Editing a nanobody against a Paenibacillus AraC/XylS-type protein

The target was an HTH araC/xylS-type domain-containing protein from Paenibacillus, possibly just one domain of it: MERQYRYFERIIAYMEGNYMKDLSLEQLCAEVSLSTTYVNHILKSCTHRTFIHVLNEIRIKKACEYLEDDRLKVREIAEKTGFRSSKYFIKIFKDMQGVTPGQYKR

The starting binder was this nanobody, numbered sequentially along its chain: QVQLQESGGGLVQAGGSLRLSCAASGRTFFRYVMGWFRQAPGKEREFVTAIDPNDGYTNYADSVKGRFTISRDNAKNTAYLQMNSLKPEDTAVYYCAGAFLFLTSRANRYDYWGQGTQVTVSS

Modelled complex:
């Protein structure tokens, strides 16, 4: 239990430090020296989320912070938060926030 | 920014019930994990319960299972804690909390906190 929670904190810390990169589950597993099965188990047990769901939540949280800066364009924020395209970023942002990034600025 | 305000605390006799409310202001309440924590004098803040915004999954501390129920009403931007069969050990300041990321019992993962409401259960 304590050991599993320590792994969980390492997993989340790594994702929070690397969300802006092209981060894969395989890269995360290599970093923490755990199998994909065990990492998925930890994430589901501790967060009720999958890897990609957690990664997208971290990215959208950071995007909301960037959107407070009126000088940053939506495409720039998508890039800064690690989304491969503005279209996908807008879709995920709207799914999670209920409004588009442009609407959120207002 | 989300602001949270608890209400419904007070003095109640053991075996009684109270319902706490947590009114949220700001956008996107429906997106947040909502949770309740409590802190008794001289003790660390402890997890009580939380509810996931996506599917309504709930988690309860063992000490309150079967007695407390969390719910949310997105139309009113409000979360609730129904507390039944109250015991003197439930005496504490109760805090509402909101998390952007995920449901957890860890207080340091909650981004927004209310000011707290006192619940006192007399024997």
């Amino acid at each position: 239990m304590e050991r599993q929670y320590r792994y969980f904190e390492r997993i989340i810390a790594y994702m929070e430090g690397n969300y802006m990169k092209d981060l894969s589950l395989e890269q995360l597993c290599a970093e923490v020296s755990l199998s994909t099965t065990y990492v998925n188990h930890i994430l589901k047990s501790c967060t009720h989320r999958t890897f990609i769901h957690v990664l997208n939540e971290i990215r959208i949280k950071k995007a909301c912070e960037y959107l407070e800066d009126d000088r940053l364009k939506v495409r720039e924020i998508a890039e800064k938060t690690g989304f491969r395209s503005s279209k996908y970023f807008i879709k995920i942002f709207k799914d999670m926030q209920g409004v588009t990034p442009g609407q959120y600025k207002r | 920014q989300v602001q949270l305000q608890e209400s419904g605390g007070g003095l109640v006799q053991a075996g009684g019930s109270l319902r706490l409310s947590c009114a949220a202001s700001g956008r996107t309440f429906f997106r947040y994990v909502m949770g309740w924590f409590r802190q008794a004098p001289g003790k660390e803040r402890e997890f009580v319960t939380a509810i996931d915004p996506n599917d309504g999954y709930t988690n309860y501390a063992d000490s309150v299972k079967g007695r407390f129920t969390i719910s949310r009403d997105n139309a009113k931007n409000t979360a609730y804690l129904q507390m039944n069969s109250l015991k003197p050990e439930d005496t504490a300041v109760y805090y509402c909390a909101g998390a952007f990321l995920f449901l957890t019992s860890r207080a340091n993962r909650y981004d927004y906190w209310g000011q707290g409401t006192q619940v006192t259960v007399s024997s």

All structures and outcomes here were computed rather than measured, and each effect reflects how a predicted interface was rated.

The first round paired Leu101Ser with Arg106Ser, which was predicted to make a looser binder than the current lead, at this point the starting design. Both positions are in CDR3. Leu101 had rested against the target's Glu57, Ile58 and Lys61, and Arg106 against its Tyr5. The variant could not be placed reliably on the target. Two short serines presumably left those helical surfaces uncovered, though the loss could not be assigned to either edit.

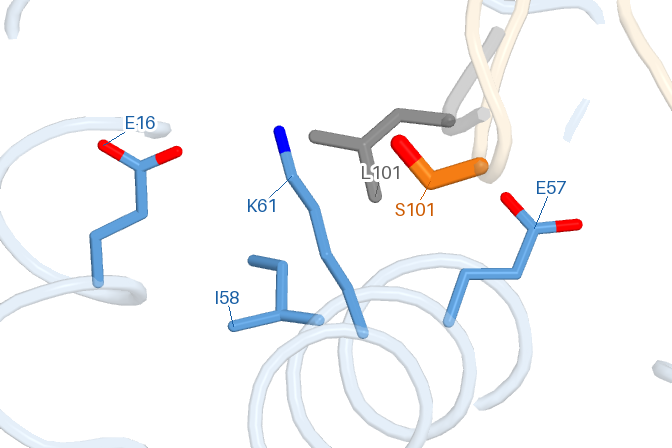
Leu101Ser beside target Glu57, Ile58 and Lys61, with the old side chain gray, the new one orange and target residues blue. Dashes in these pictures mark polar contacts in a single prediction; the text follows the consensus of the predictions, so the two can differ.

With Tyr57Asn, in CDR2, modelled affinity sank below that of the current lead. The binder's tyrosine had lain against His48 in a target loop, and no dependable binding position emerged without it. Asparagine may simply have been too short to cover the histidine ring.

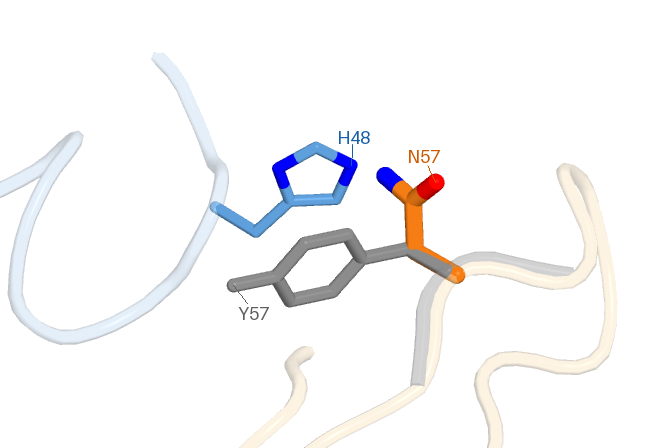
Tyr57Asn near target His48, with the variant laid onto the earlier design's pose.

When Asp111Trp was applied to CDR3, predicted binding went down. The aspartate had formed a salt bridge with the target's Lys61, which a bulky, neutral indole cannot do. That was a plausible cause, but the variant's placement was too uncertain to show what the tryptophan did instead.

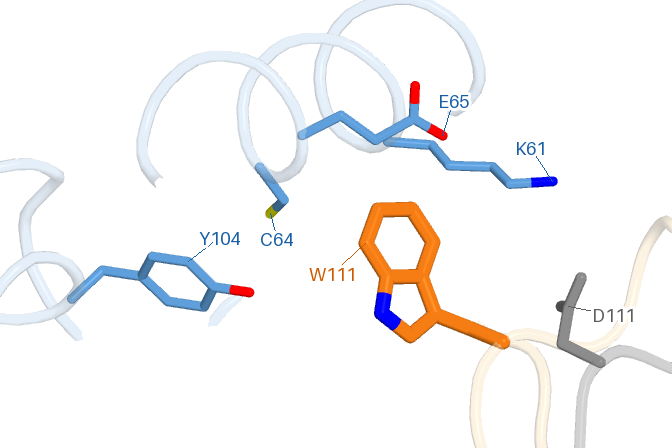
Asp111Trp with target Lys61, Cys64, Glu65 and Tyr104.

Combining Arg27Val with Asp111Trp left the nanobody a weaker binder in the prediction. Besides giving up the bridge to Lys61, this removed a hydrogen bond from Arg27, in CDR1, to the backbone of the target's Arg106. The docking was again unresolved. Since the tryptophan had been unfavorable alone, little could be concluded about the valine.

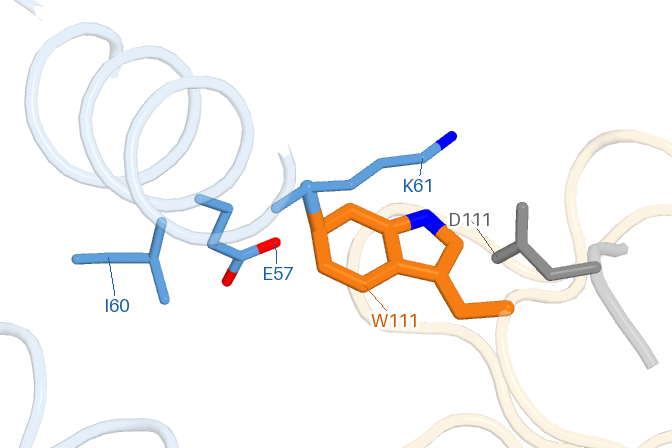
Asp111Trp in the double variant, with target Glu57, Ile60 and Lys61.

Arg31Gln with Arg106Ile was expected to loosen binding relative to the current lead. In CDR1, Arg31 had bridged to the target's Glu57, leaned on Met96 and hydrogen-bonded to its backbone, although it also sat near the like charge of target Arg49. Glutamine would ease that repulsion but forfeit the bridge, while isoleucine would reach less far toward Tyr5. No reliable complex emerged to distinguish these effects.

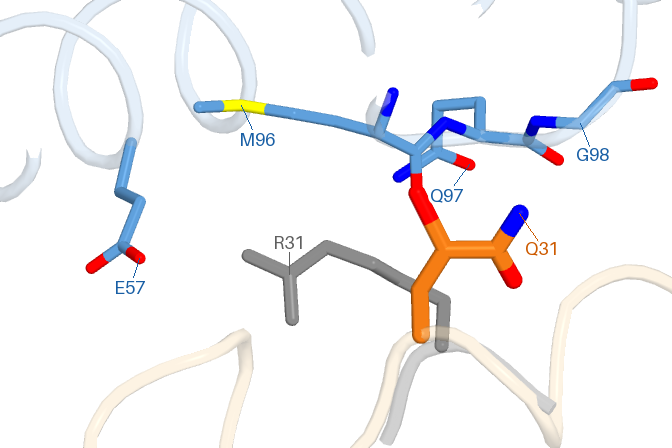
Arg31Gln with target Glu57, Met96, Gln97 and Gly98.

The Asp55Arg variant's computed affinity fell below that of the current lead. This CDR2 aspartate had hydrogen-bonded to the target's His48, and the variant found no well-defined position. I would suspect the charge reversal, which put a long cation near the target loop that also carries Arg49.

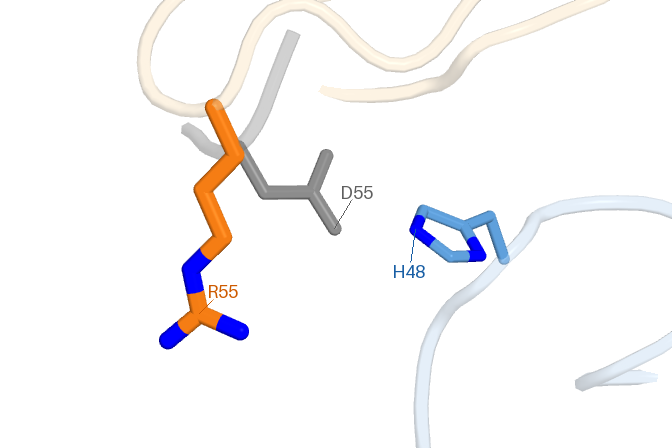
Asp55Arg near target His48, with the variant laid onto the earlier design's pose.

With Leu103Gly in CDR3, predicted binding went up. Leucine and glycine alike only brushed the target's Cys46 and Thr47, so the visible gains lay elsewhere. The binder's Thr104 now met target Phe8, and its Arg106 formed a salt bridge with target Glu2. Removing a largely idle side chain and freeing the backbone may have let the loop settle more closely. This variant became the current lead.

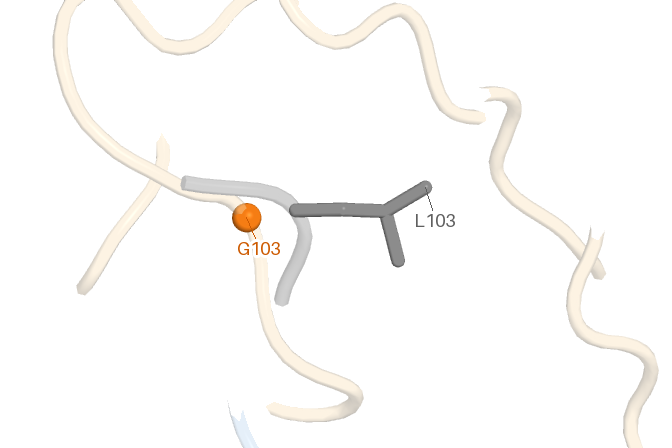
Leu103Gly, with no target residue close enough to be drawn.

Phe29Ser and Phe30Arg together left the nanobody a much stronger binder in the model. In CDR1, Phe29 had made no consistent contact, and Phe30 had simply rested on the target's Gln97. Ser29 now hydrogen-bonded to the backbone of Gln97 and lay against Gly98. Arg30 kept the packing on Gln97 and added hydrogen bonds to its side chain and to the Met96 backbone, while its own backbone bonded with that of Gln97. The binder's Arg31 lost its bridge to Glu57.

Here a target helix runs into a loop, and its exposed backbone groups apparently suited polar partners better than phenyl rings. Neither edit was tested alone, and both were carried into the new current lead.

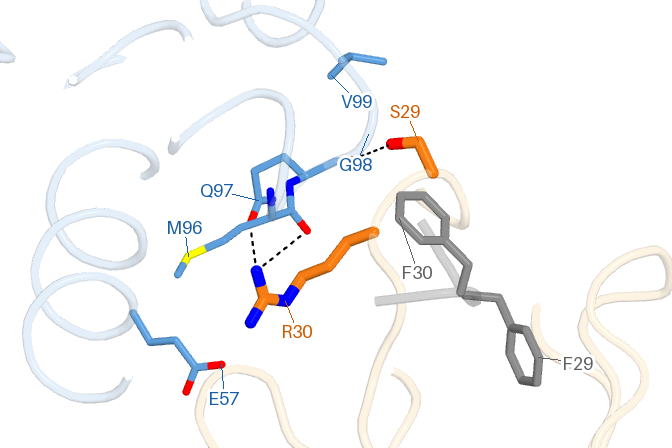
Phe29Ser and Phe30Arg with target Glu57 and Met96 to Val99, the old binder laid onto the new pose.

Tyr57Arg was predicted to make the binder neither tighter nor looser than the current lead. Arginine kept the packing against target His48 and added a hydrogen bond to it, while the binder's Asp55 lost its own. Elsewhere, Phe100 gained contact with target Ile60 and Asp111 regained its bridge to Lys61, but Asn108 lost hydrogen bonds to target Tyr5 and Glu9. These changes seemed to cancel. Set beside the asparagine result, this suggested that reach mattered more than aromaticity at position 57. The tyrosine was kept.

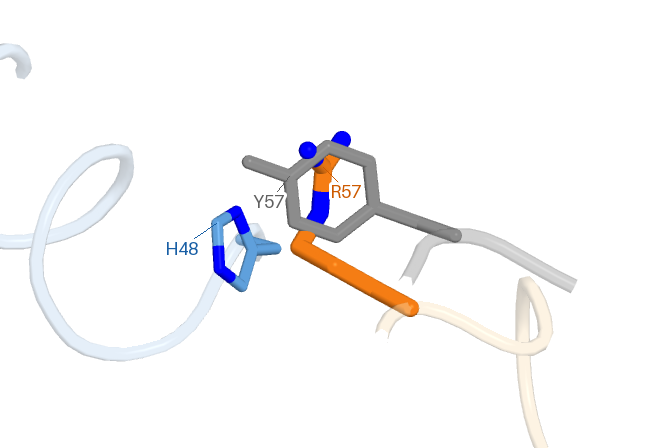
Tyr57Arg beside target His48.

With Phe102Val and Thr104Val, modelled affinity sank far below that of the current lead. In CDR3, Phe102 had nestled among the target's Phe8, Ile12, Thr47, Arg49 and Val54, with Thr104 also against Phe8. The valines only skimmed the stretch from Cys46 to Arg49. The whole binder shifted, and although Asp111 bridged to Lys61, Ser29 lost its hold on Gln97 and Gly98, and Arg30 its backbone pairing with Gln97. Losing the large ring from a mostly hydrophobic patch was the likeliest cause, though the edits were not separated.

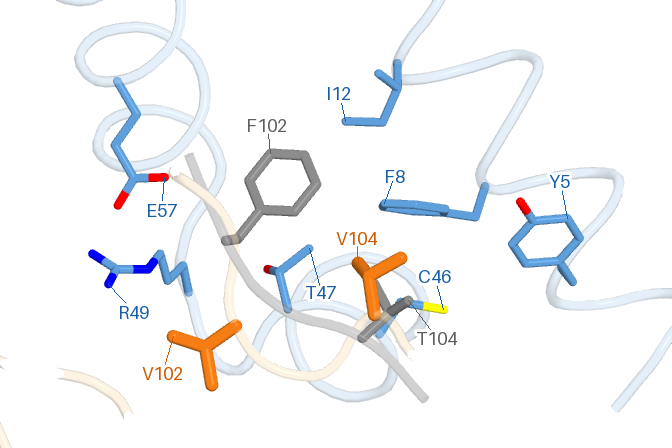
Phe102Val and Thr104Val with target residues including Phe8, Ile12, Cys46, Thr47 and Arg49.

When Asn54Asp and Gly103Ser were applied, predicted binding went down. In CDR2, Asn54 had been at the fringe of target Arg49 and His53, and the aspartate made no salt bridge despite grazing Arg49. Ser103, like glycine, stayed marginal to Cys46 and Thr47. Phe100 gained packing against Ile60 and Gln97 and Asp111 bridged to Lys61, but Thr104 left Phe8 and Asn108 lost its bonds to Tyr5 and Glu9. This fitted a loop that preferred glycine at 103, without ruling out a cost from Asp54.

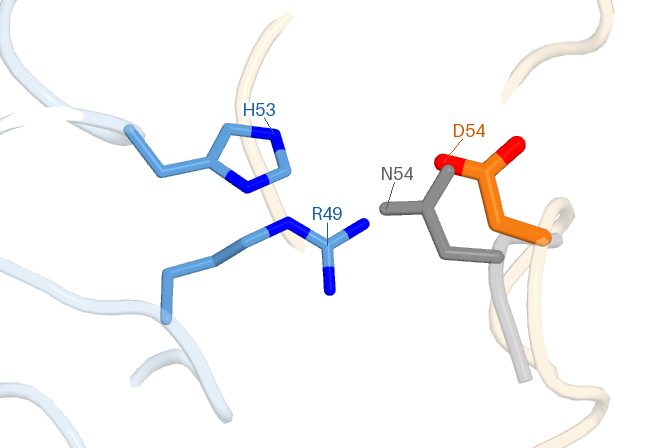
Asn54Asp near target Arg49 and His53.

Leu101Phe left the nanobody a much weaker binder by prediction. The ring touched the same target residues as leucine had, Glu57, Ile58 and Lys61. The binder's Phe100 even gained contact with Gln97, and the Phe102 backbone a hydrogen bond to Glu57, while Ser29 slipped off Gly98. These contacts did not explain so large a drop. Perhaps a rigid ring fitted this helix face less well than a branched aliphatic chain.

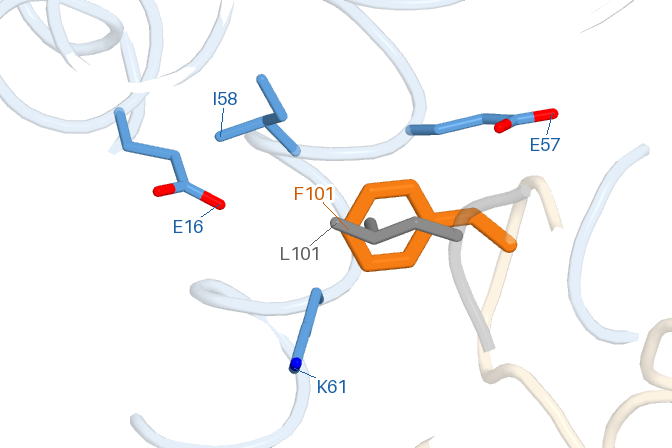
Leu101Phe with target Glu16, Glu57, Ile58 and Lys61.

Arg30Ile with Leu101Lys was expected to make a looser binder than the current lead. Isoleucine gave up the hydrogen bonds to target Met96 and Gln97 and lay against Tyr104 instead, and neighboring Ser29 lost its contacts too. Lys101 kept leucine's packing partners and reached target Glu16 for a salt bridge, but brought its charge close to Lys61. The binder's Arg27 likewise approached target Arg106, and Asn108 lost its bond to Tyr5. New contacts from Phe102 to Glu57 and Ile58 evidently did not make up for the disrupted CDR1 and the like charges.

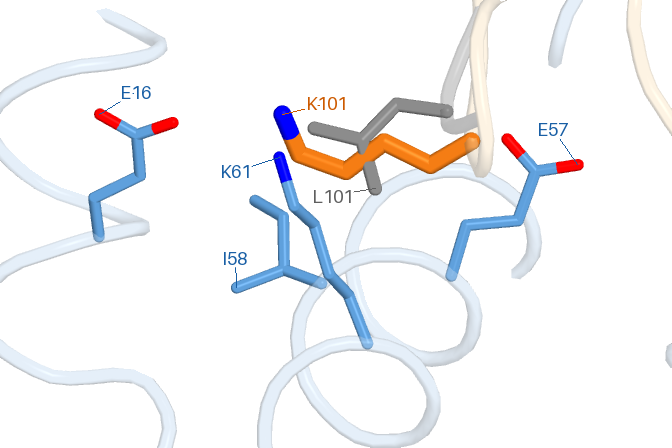
Leu101Lys with target Glu16, Glu57, Ile58 and Lys61.

For Arg106Ile with Arg109Ser, computed affinity fell far below that of the current lead. These CDR3 arginines had worked along the target's first helix, Arg106 against Tyr5, and Arg109 lying over Ile12 while bridging to Glu9 and Glu16. The variant had no trustworthy placement. Shortening both probably stripped away too much coverage and charge pairing at once.

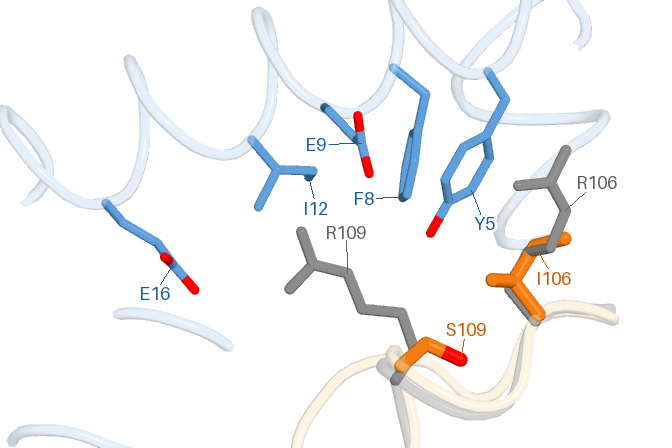
Arg106Ile and Arg109Ser with target Tyr5, Phe8, Glu9, Ile12 and Glu16.

With Asn108Arg and Arg109Trp, predicted binding went up. Arg108 traded asparagine's hydrogen bonds to target Tyr5 and Glu9 for a salt bridge with Glu9. Trp109 gave up the old bridges to Glu9 and Glu16, but covered Phe8 as well as Ile12 and hydrogen-bonded to Tyr5. Phe100 also gained contact with Ile60, and Asp111 bridged to Lys61. The pair seemed to divide the work, one serving the helix's acidic side and the other its hydrophobic side. Both entered the current lead, with the credit shared.

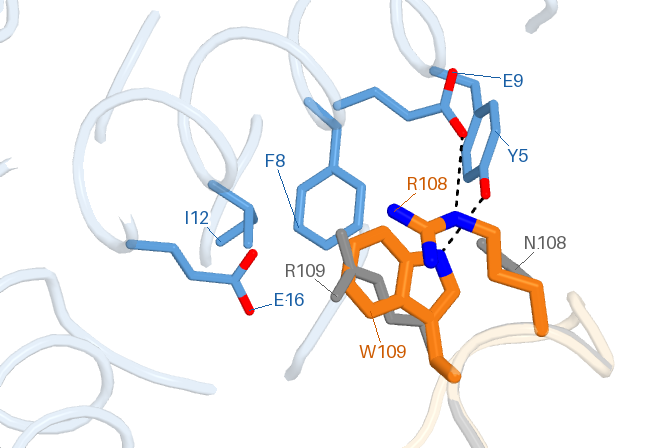
Asn108Arg and Arg109Trp with target Tyr5, Phe8, Glu9, Ile12 and Glu16.

Ser29Asp and Tyr57Trp left the nanobody a weaker binder in the model. Asp29 lost serine's hydrogen bond to the Gln97 backbone and its contact with Gly98, touching target Val99 instead. Trp57 lay against His48 much as tyrosine had, while Phe102 lost contact with target Val54. A carboxylate cannot donate a hydrogen bond to a backbone carbonyl, which made Asp29 the more obvious suspect, though the tryptophan could have contributed.

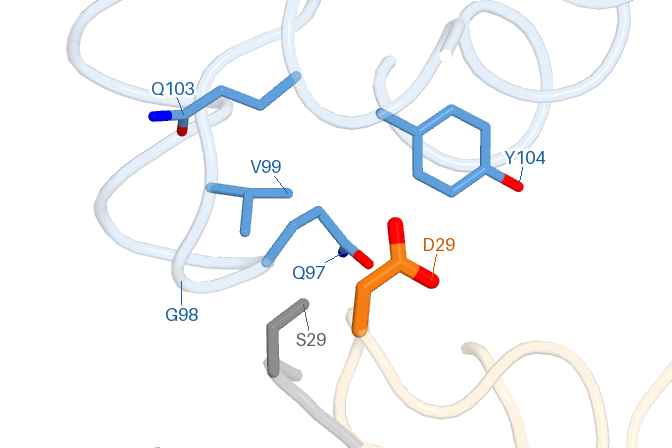
Ser29Asp with target Gln97, Gly98, Val99, Gln103 and Tyr104.

Arg106Tyr was predicted to bind about as tightly as the current lead. Tyrosine rested against the target's Tyr5 just as arginine had, and no other contacts changed. A ring and a long chain ending in a flat guanidinium group could apparently do the same job, so positive charge seemed dispensable here. The arginine stayed.

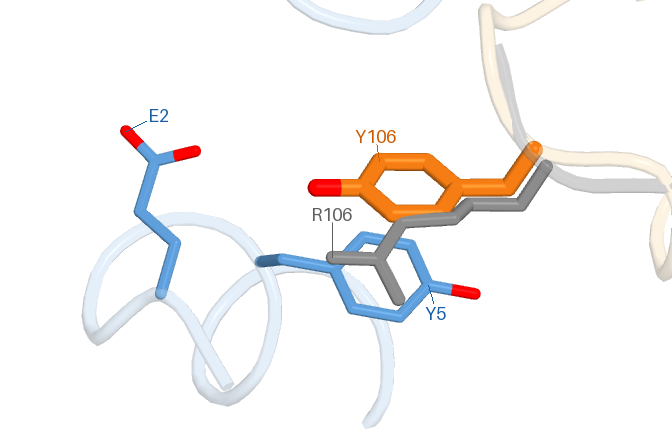
Arg106Tyr with target Glu2 and Tyr5.

With Phe102Tyr and Asp111Pro, modelled affinity sank far below that of the current lead. Phe102 had sat among target Phe8, Ile12, Thr47 and Val54, and Asp111 had paired with Lys61. The variant could not be docked with any certainty. A hydroxyl may have been unwelcome in that hydrophobic patch, and proline would both remove the bridge and constrain the base of CDR3. Either edit could have been responsible.

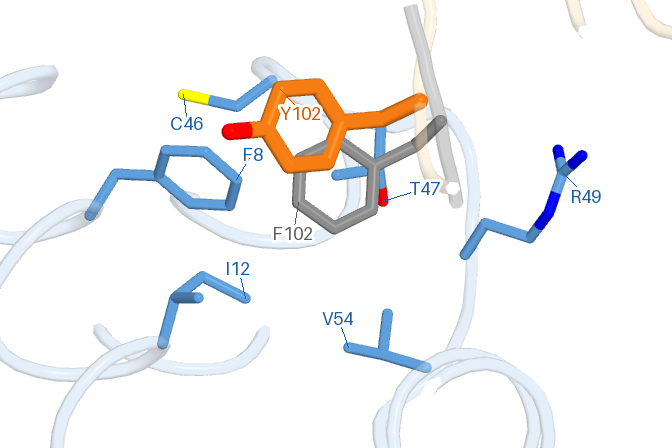
Phe102Tyr with target Phe8, Ile12, Cys46, Thr47, Arg49 and Val54.

The best design overall carried Phe29Ser, Phe30Arg, Leu103Gly, Asn108Arg and Arg109Trp. It was predicted to bind far better than the start, through a confidently modelled interface in which Arg30 also bridged to target Glu57.

Its sequence was: QVQLQESGGGLVQAGGSLRLSCAASGRTSRRYVMGWFRQAPGKEREFVTAIDPNDGYTNYADSVKGRFTISRDNAKNTAYLQMNSLKPEDTAVYYCAGAFLFGTSRARWYDYWGQGTQVTVSS

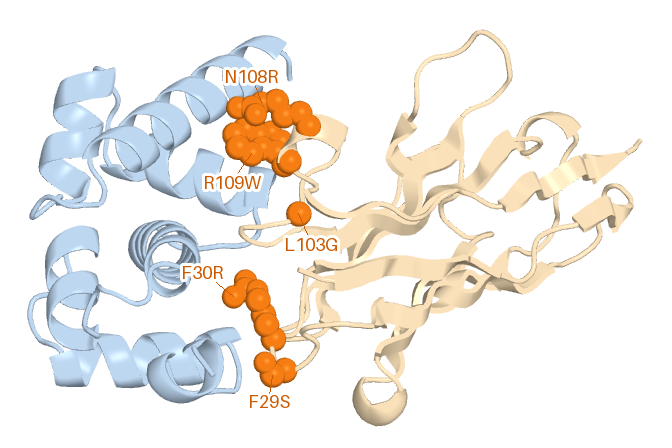
The final complex, with the target pale blue, the binder pale orange and side chains that differ from the start as orange spheres.

For this target, the predictions favored a CDR3 that fitted closely against the helices. That meant phenylalanine at 102 in the patch around target Phe8, Ile12 and Val54, leucine at 101 against Glu57, Ile58 and Lys61, and the unedited Phe100 over Ile60, Cys64 and Gln97. Glycine at 103 appeared to help the loop settle. Along the target's first helix, they favored Trp109 over Phe8 and Ile12 together with Arg108 opposite Glu9, and either arginine or tyrosine at 106 against Tyr5. Aspartate at 111 suited target Lys61, although that bridge came and went.

In CDR1, the predictions favored hydrogen-bond donors, Ser29 and Arg30, for the target backbone around Met96 and Gln97. In CDR2, they favored acidic Asp52 and Asp55 facing target Arg49 and His48, with a long side chain at 57. The changes to avoid on single-edit evidence were phenylalanine at 101, asparagine at 57, arginine at 55 and tryptophan at 111. Paired edits argued less directly against replacing Phe102, removing the CDR1 donors, or shortening 106 and 109 together.